# Designing a minibinder for an acyl dehydratase

The starting design is a 94-residue minibinder that meets its target, an acyl dehydratase from Pseudonocardia, with helix 3, helix 4 and the loop between them.

Target sequence: MEHTLYADEVTAGMPVPVFALPLTPQRLVMEAASNRDFAPIHHDAEFARQTGAPTMYANTMLVQAMFDATLRQWMGLGGRLRMLDISMRSFSCAGEVLACEGRVEQVRTEGAESLADVELWATAGGRRSVTGRATVVLPRDRPGRPG

Starting design: SDSDDKLEASIAAAVAAAKTGKGGKGKVKYSKKQVKFIETLADKLLKALKSGDSSLERKKEIVQEAKKKSGLSHIPSPNAEDDPLMLLQYNIFQ

Predicted starting complex, target first:
């Protein structure tokens, strides 16, 4: 919570720890409404079924927020997200648990910044329902003595 | 638009899968009724895009029309990773 992950602590292959939340109907409805996404597929199970989904399901912004939280938890206070890109592979439905995790693909330098490129995925109902990739900026220098 | 481009791409992928009767890199097999559903759905969606009539309610109607014409008793609800039919249905309502 109060930690900061520094660039020299990160190597390719390093796991990003899991962050998981149950996809309750209340969570889906509250998240979609708070983001002004009023599409019935996210709050009306019968409508969603009539359009081809198993039931109502998480919108893109919920999944993006889950990956953001996953990365923040991993990198702590000192890192920042530069890029997050996701792809939906299947529906993440009400009643399932969405579990987000990842793996560091590489660490690289861009100018004065140290970056980590991260592969991400989310599992719902035994499926990788979402995949993603991110780039984060990690600090190099620990707070230290003046000078 | 970018969402229309994604929909058109998913239509093309689903039509290609319907021609072979298989999707998800061969891991998903479609029944003859599902193939008919995909073909009907694709045709109607492309016409709707060309005409500019792509409201949520029109898209729902198209799905129901495709179900009826294909003889399916239920709208398919596949949820296997990367199933072209699932991805098409996903992209209709995005």
């Amino acid at each position: 919570m109060e930690h900061t992950l520094y660039a020299d602590e990160v190597t390719a292959g390093m796991p990003v720890p899991v962050f998981a939340l149950p996809l309750t109907p209340q969570r889906l409805v509250m998240e979609a409404a708070s983001n002004r996404d009023f599409a019935p597929i996210h709050h009306d199970a019968e409508f969603a079924r009539q359009t081809g989904a198993p039931t109502m399901y998480a919108n893109t912004m919920l999944v993006q927020a889950m990956f953001d939280a996953t990365l923040r938890q991993w990198m702590g206070l000192g890192g920042r997200l530069r890029m997050l890109d996701i792809s939906m592979r299947s529906f993440s439905c009400a009643g399932e648990v969405l579990a987000c995790e990842g793996r560091v693909e590489q660490v690289r330098t861009e100018g004065a910044e140290s970056l980590a490129d991260v592969e991400l995925w989310a599992t719902a109902g035994g499926r990788r329902s979402v995949t993603g990739r991110a780039t984060v900026v990690l600090p190099r220098d620990r707070p230290g003595r003046p000078g | 638009s970018d969402s229309d481009d994604k929909l058109e791409a998913s239509i093309a992928a689903a039509v290609a899968a319907a021609k072979t009767g298989k999707g998800g890199k061969g891991k998903v097999k479609y029944s003859k009724k599902q193939v008919k559903f995909i073909e009907t759905l694709a045709d109607k969606l492309l016409k709707a895009l060309k005409s500019g009539d792509s409201s949520l309610e029109r898209k729902k109607e198209i799905v129901q029309e495709a179900k009826k014409k294909s003889g399916l008793s239920h709208i398919p609800s596949p949820n296997a990773e990367d199933d072209p039919l699932m991805l098409l249905q996903y992209n209709i309502f995005q």

Helix 3 and the early loop lie beside the target's F47 and Q50. Farther along, binder N79 hydrogen-bonds to the backbone of target F91, and D82 pairs with target R89. Helix 4 sets M86, Y90 and F93 against a largely nonpolar surface that includes the target's I41, Y57, M88 and F91.

All structures and outcomes here are computational predictions, untested by experiment. Each mutant changes one binder residue in the running best and is compared with that design.

## Helix 4 and the loop leading into it

What does L87K do in helix 4, where leucine rests against target R89? The mutant ranks worse. Lysine brings a positive charge close to the arginine, so repulsion is a likely cause.

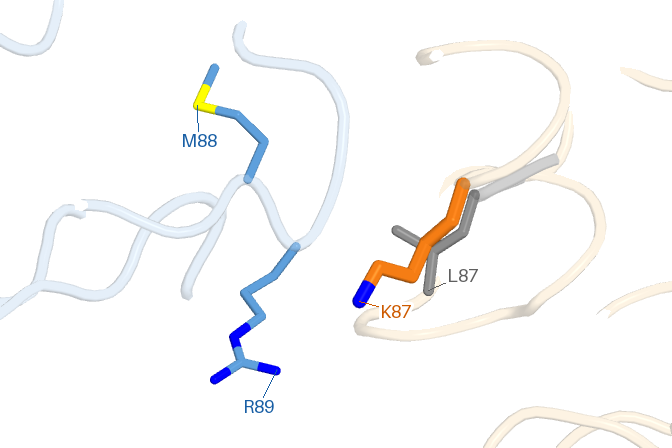
L87K near target M88 and R89, with the old side chain gray, the new one orange and target residues blue. Here and below, any dashes link polar atoms that lie close in one sampled model; some don't hold up in repeat predictions, and the text doesn't count them.

How does Q89F fare, replacing a helix 4 glutamine that lies against target G52? It is a far poorer predicted binder. No reliable binding arrangement emerges, perhaps because the ring is too bulky for a spot so near the target's backbone.

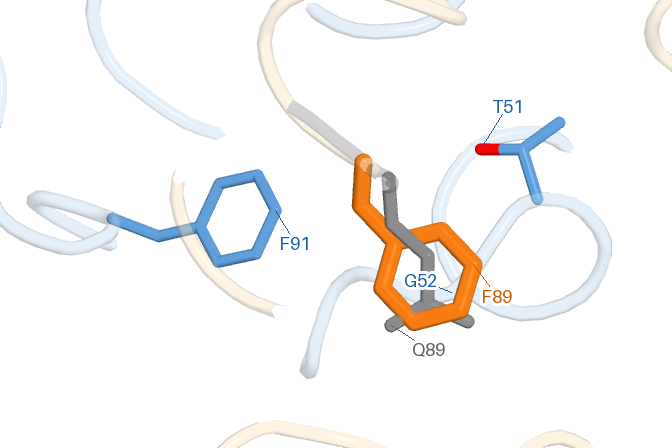
Q89F laid onto the earlier design's pose, with target T51, G52 and F91.

The loop's D82 forms a salt bridge and a backbone-to-backbone hydrogen bond with target R89, so what follows from D82Y? The result is a large predicted loss. The binder's placement becomes uncertain, plausibly because tyrosine removes the complementary charge while adding bulk.

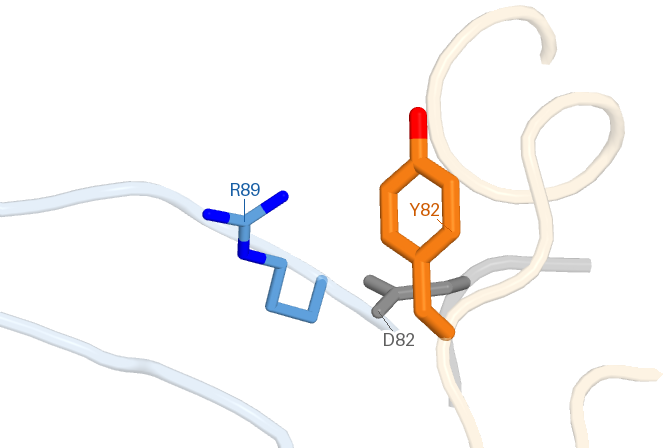
D82Y beside target R89.

What about P78V, at a loop proline that only grazes target G52 and F91? This mutant ranks far better and becomes the running best. Valine makes no lasting contact itself, but binder S77 gains a hydrogen bond to the backbone of target G52, and L56 reaches target F47. Binder K60 and Q64 lose their hold on target Q50. Removing proline's backbone constraint may let the loop settle more favorably.

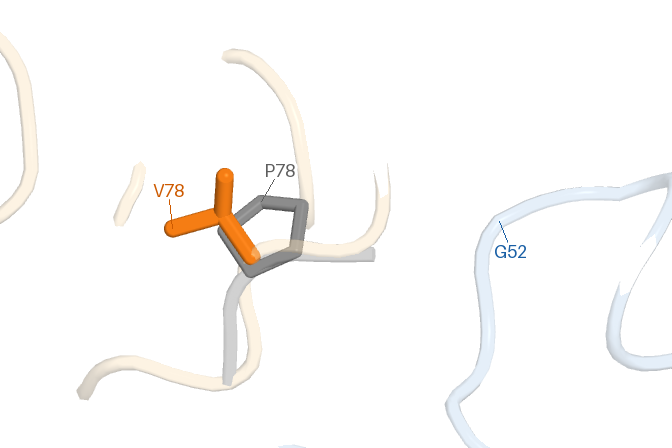
P78V beside target G52.

With V78 in place, L87 just brushes target M88; what does L87K do now? The ranking is essentially unchanged, and the mutation is not kept. Lysine has no persistent target partner. Binder Q64 gains a hydrogen bond to target Q50, while L56 and Y90 lose contact with target F47 and M88, respectively. The earlier penalty probably depended on lysine sitting near target R89.

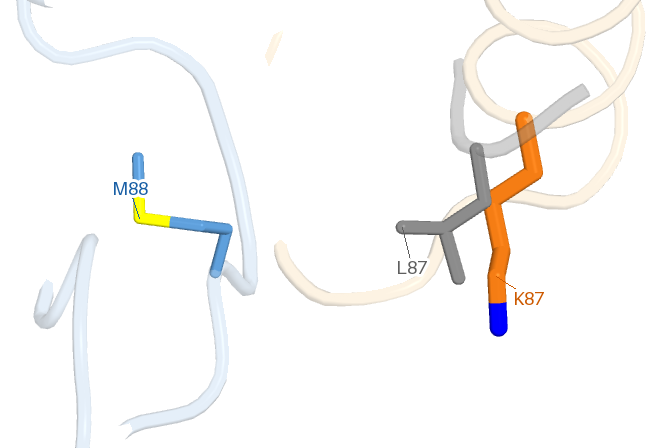
L87K in the V78 design, beside target M88.

How does the loop respond to I75K, where isoleucine leans on target Q50? The mutation is expected to reduce affinity sharply. Lysine fails to stay on the target, and although binder K67 reaches Q50, L56 leaves target F47. The nonpolar isoleucine may help seat this end of the loop.

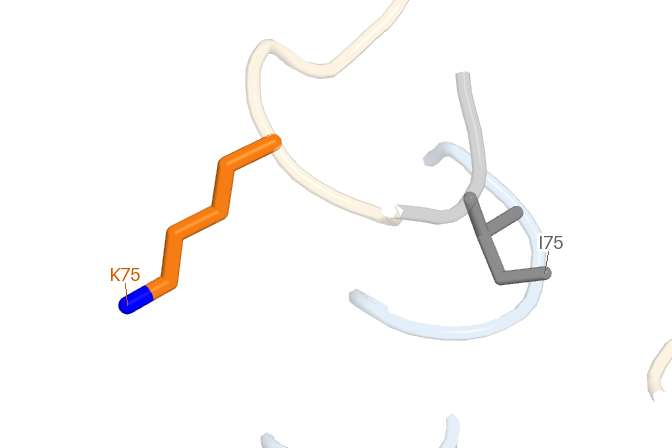
I75K, with the old binder laid onto the new pose and no target residue close enough to draw.

What comes of E81D, shortening a loop glutamate that skims target R89, S90 and R128? It ranks far worse. Aspartate keeps the charge, lies against R89 and hydrogen-bonds to S90, so the contacts do not explain the loss.

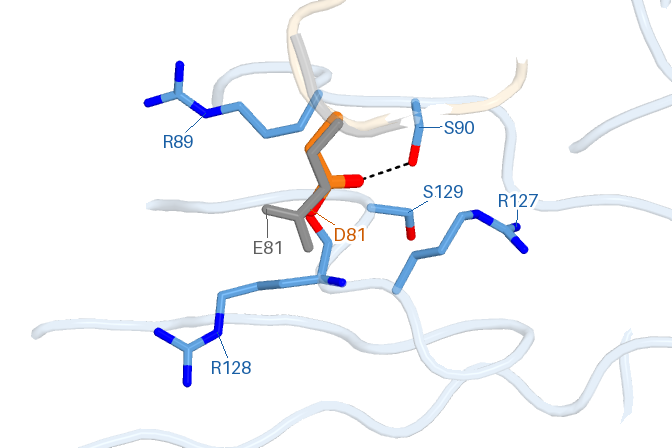
E81D among target R89, S90, R127, R128 and S129.

## Helix 3 and the wider interface

What happens with L56Y in helix 3, where leucine touches target F47? This is a predicted gain, and Y56 joins V78 in the running best. Tyrosine lies against target A39 and P40 instead. Binder K60 and V63 now meet target T51, and Q64 recovers its hydrogen bond to the backbone of target Q50. Aromatic rings stack well on proline, and this new foothold may steady the whole helix.

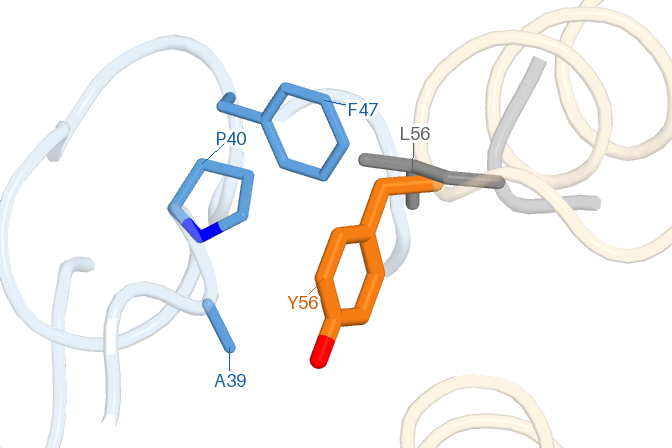
L56Y with target A39, P40 and F47.

What is the effect of D82Q, given aspartate's close contact, salt bridge and backbone hydrogen bond with target R89? It is predicted to destabilize the complex. Glutamine keeps the contact and the backbone bond, but offers a neutral hydrogen bond in place of the salt bridge. Together with D82Y, this suggests that the negative charge matters.

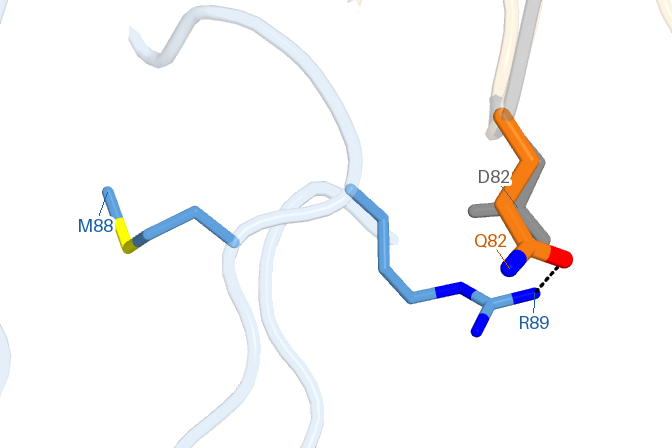
D82Q beside target M88 and R89.

At the binder's C terminus, Q94 lightly touches target I41, Y57 and T60; how does Q94R compare? It is a poorer predicted binder. Arginine finds no regular partner, and binder V63 slips off target T51. A long, charged side chain may suit this partly nonpolar edge less well.

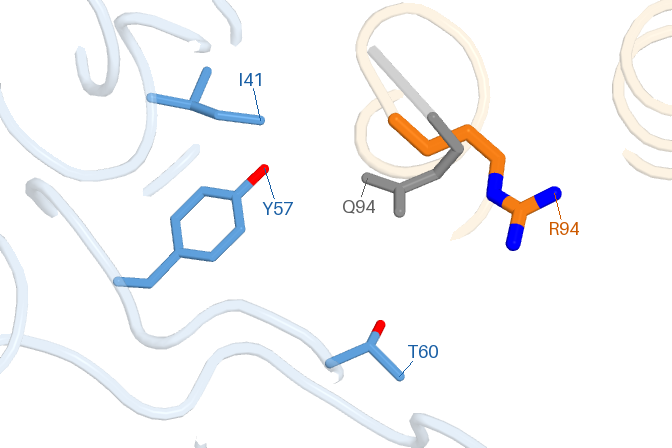
Q94R near target I41, Y57 and T60.

Where does M86I lead, at a helix 4 methionine spanning target S90 and F91? It brings a large predicted loss. Isoleucine retains only F91, though binder I75 picks up target G52. The shorter, branched side chain probably cannot follow the surface as methionine does.

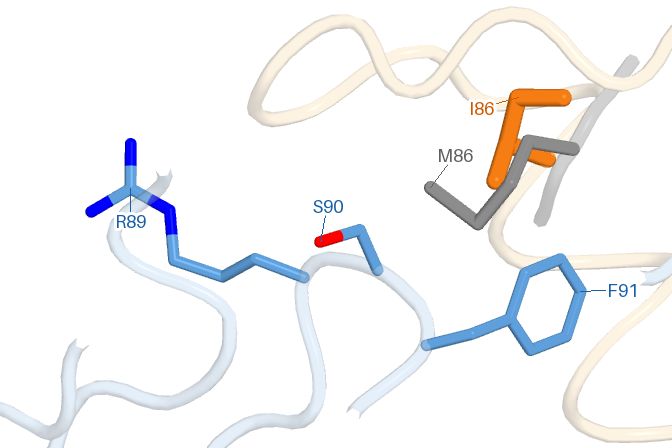
M86I with target R89, S90 and F91.

How does Q89T turn out, at the glutamine facing target G52? The mutant ranks worse. Threonine touches both G52 and target F91, but binder S77 loses its hydrogen bond to the G52 backbone. Branching so near the binder's backbone may disturb the fit of the neighboring loop.

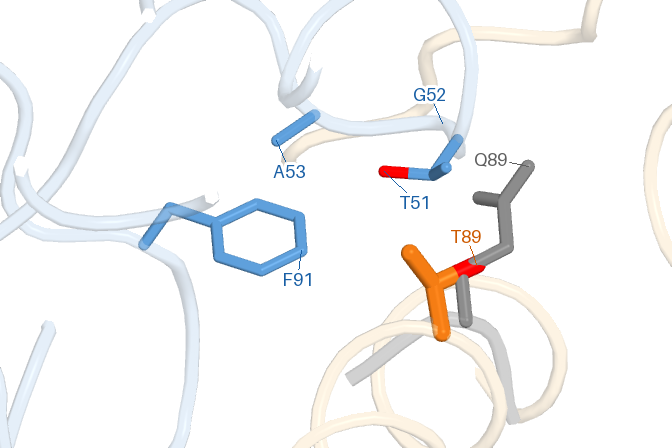
Q89T among target T51, G52, A53 and F91.

In helix 3, Q64 hydrogen-bonds to the backbone of target Q50, so what does Q64I do? It is expected to reduce affinity. Isoleucine's side chain cannot form that bond and does not engage the target. Binder K60 and V63 also leave target T51, and E81 leaves target R89, suggesting that glutamine helps position the binder.

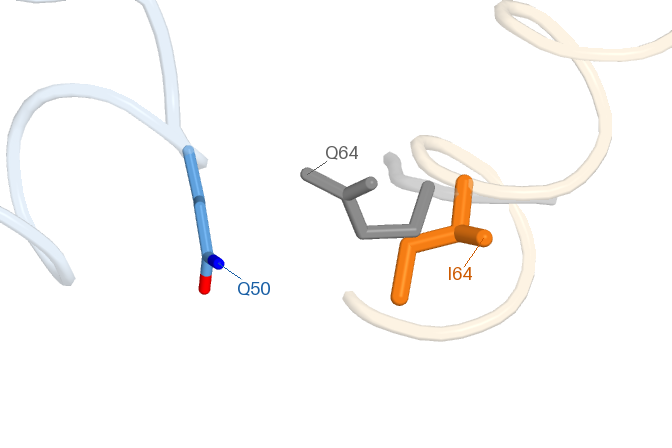
Q64I beside target Q50.

## Around the target's Q50, T51 and G52

How does Q89F behave in the design carrying Y56 and V78, where glutamine still rests on target G52? It is predicted to destabilize the complex greatly. The ring contacts target T51 and G52, and binder E81 meets target R128, but V63 loses T51 and S77 loses its bond to G52. As with threonine, a different shape here seems to unsettle the neighbors.

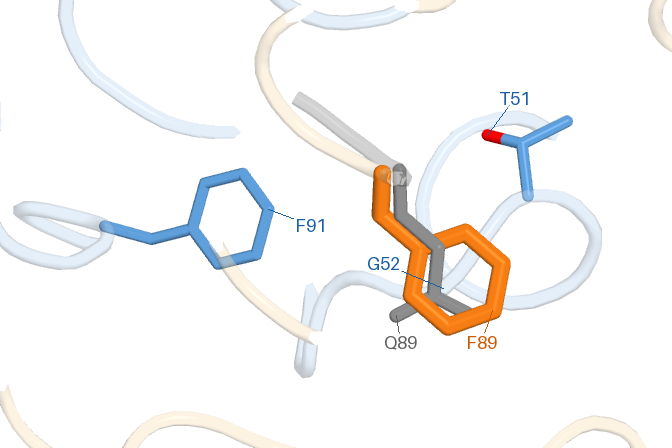
Q89F with target T51, G52 and F91.

What does Q64R make of glutamine's hydrogen bond to the backbone of target Q50? The outcome is a predicted loss. Arginine can donate hydrogen bonds, yet makes no sustained contact here. Binder Y56 loses target A39, and K60 and V63 lose target T51. With the isoleucine result, this points to a need for both glutamine's length and its polar tip.

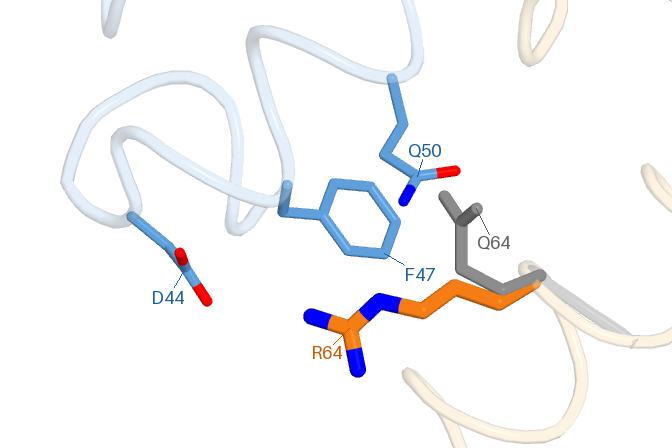
Q64R, with the old binder laid onto the new pose, near target D44, F47 and Q50.

I75 now sits against target Q50 and T51; what happens with I75E? The mutant is a far poorer predicted binder. Glutamate stays off the target. Binder K67 and S77 find backbone hydrogen bonds at target R49 and A53, but K60 leaves target T51, and Q64 and Y90 lose their bonds to target Q50 and T60. Since both charges fare badly, the position probably needs nonpolar packing.

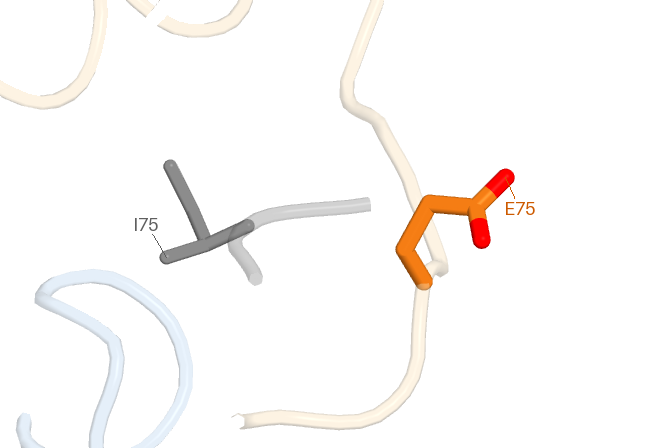
I75E, with the old binder laid onto the new pose and no target residue close enough to draw.

What about P76T, at a loop proline in glancing contact with target G52? It ranks worse. Threonine touches G52 just as lightly. Binder I75 trades target Q50 for G52, E81 leaves target R89, and N79 and E81 gain hydrogen bonds to target R127 and R128. The contacts give no clear explanation, though this proline may hold a useful loop shape.

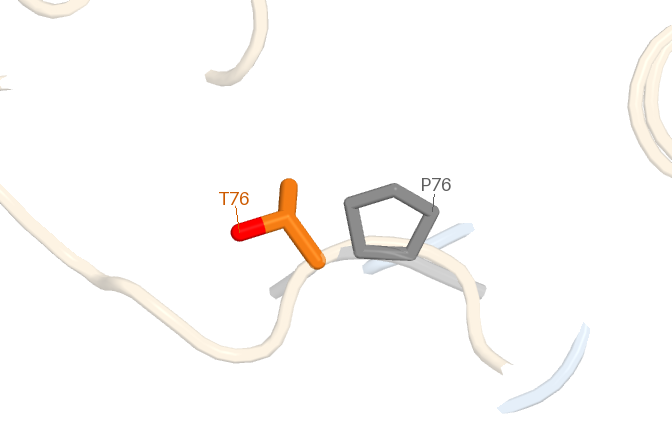
P76T, with no target residue close enough to draw.

How does F93M fare in helix 4, where phenylalanine nestles against target I41, F47 and T51? It is expected to enhance affinity and is carried forward. Methionine touches the same residues, so the contacts alone do not explain the gain. Its flexible chain may fit the patch more comfortably than a rigid ring.

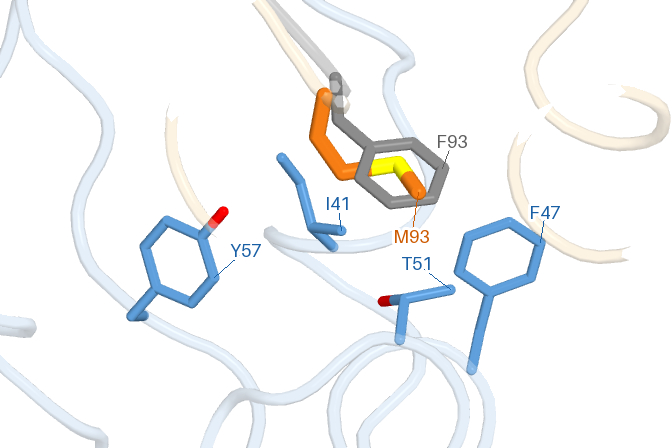
F93M with target I41, F47, T51 and Y57.

## What this target wants from a binder

The best design overall carries L56Y+P78V+F93M. It ranks far better than the start, and its interface is predicted with confidence.

Final design: SDSDDKLEASIAAAVAAAKTGKGGKGKVKYSKKQVKFIETLADKLLKALKSGDSSYERKKEIVQEAKKKSGLSHIPSVNAEDDPLMLLQYNIMQ

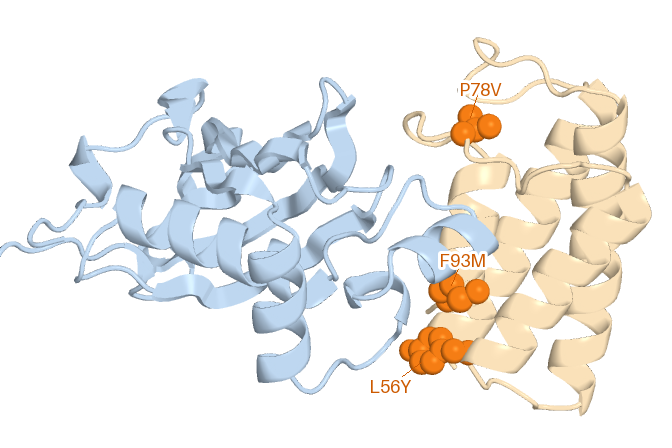
The final complex, with the target pale blue, the binder pale orange and side chains changed from the start as orange spheres.

In helix 3, the predictions favor tyrosine at 56 against target A39 and P40, and glutamine at 64 to reach the backbone of target Q50. Binder K60 and V63 support them at target T51.

In the loop, they favor nonpolar isoleucine at 75, proline at 76 and valine rather than proline at 78. Acidic residues suit the target's arginines: aspartate at 82 pairs with target R89, and glutamate at 81 forms a salt bridge with target R128 in the final design.

In helix 4, they favor flexible methionines at 86 and 93, with glutamine at 89 over target G52. Binder S77, N79 and Y90 also carry the interface, at target G52, P54, Y57 and F91, but no mutant tests them.

The predictions disfavor either charge at binder position 75, a shorter acid at 81, a neutral residue at 82, isoleucine at 86, phenylalanine or threonine at 89, isoleucine or arginine at 64, and arginine at 94. Lysine at 87 appears costly when it sits near target R89. New contacts alone are a poor guide, since several mutants gain them and still rank worse.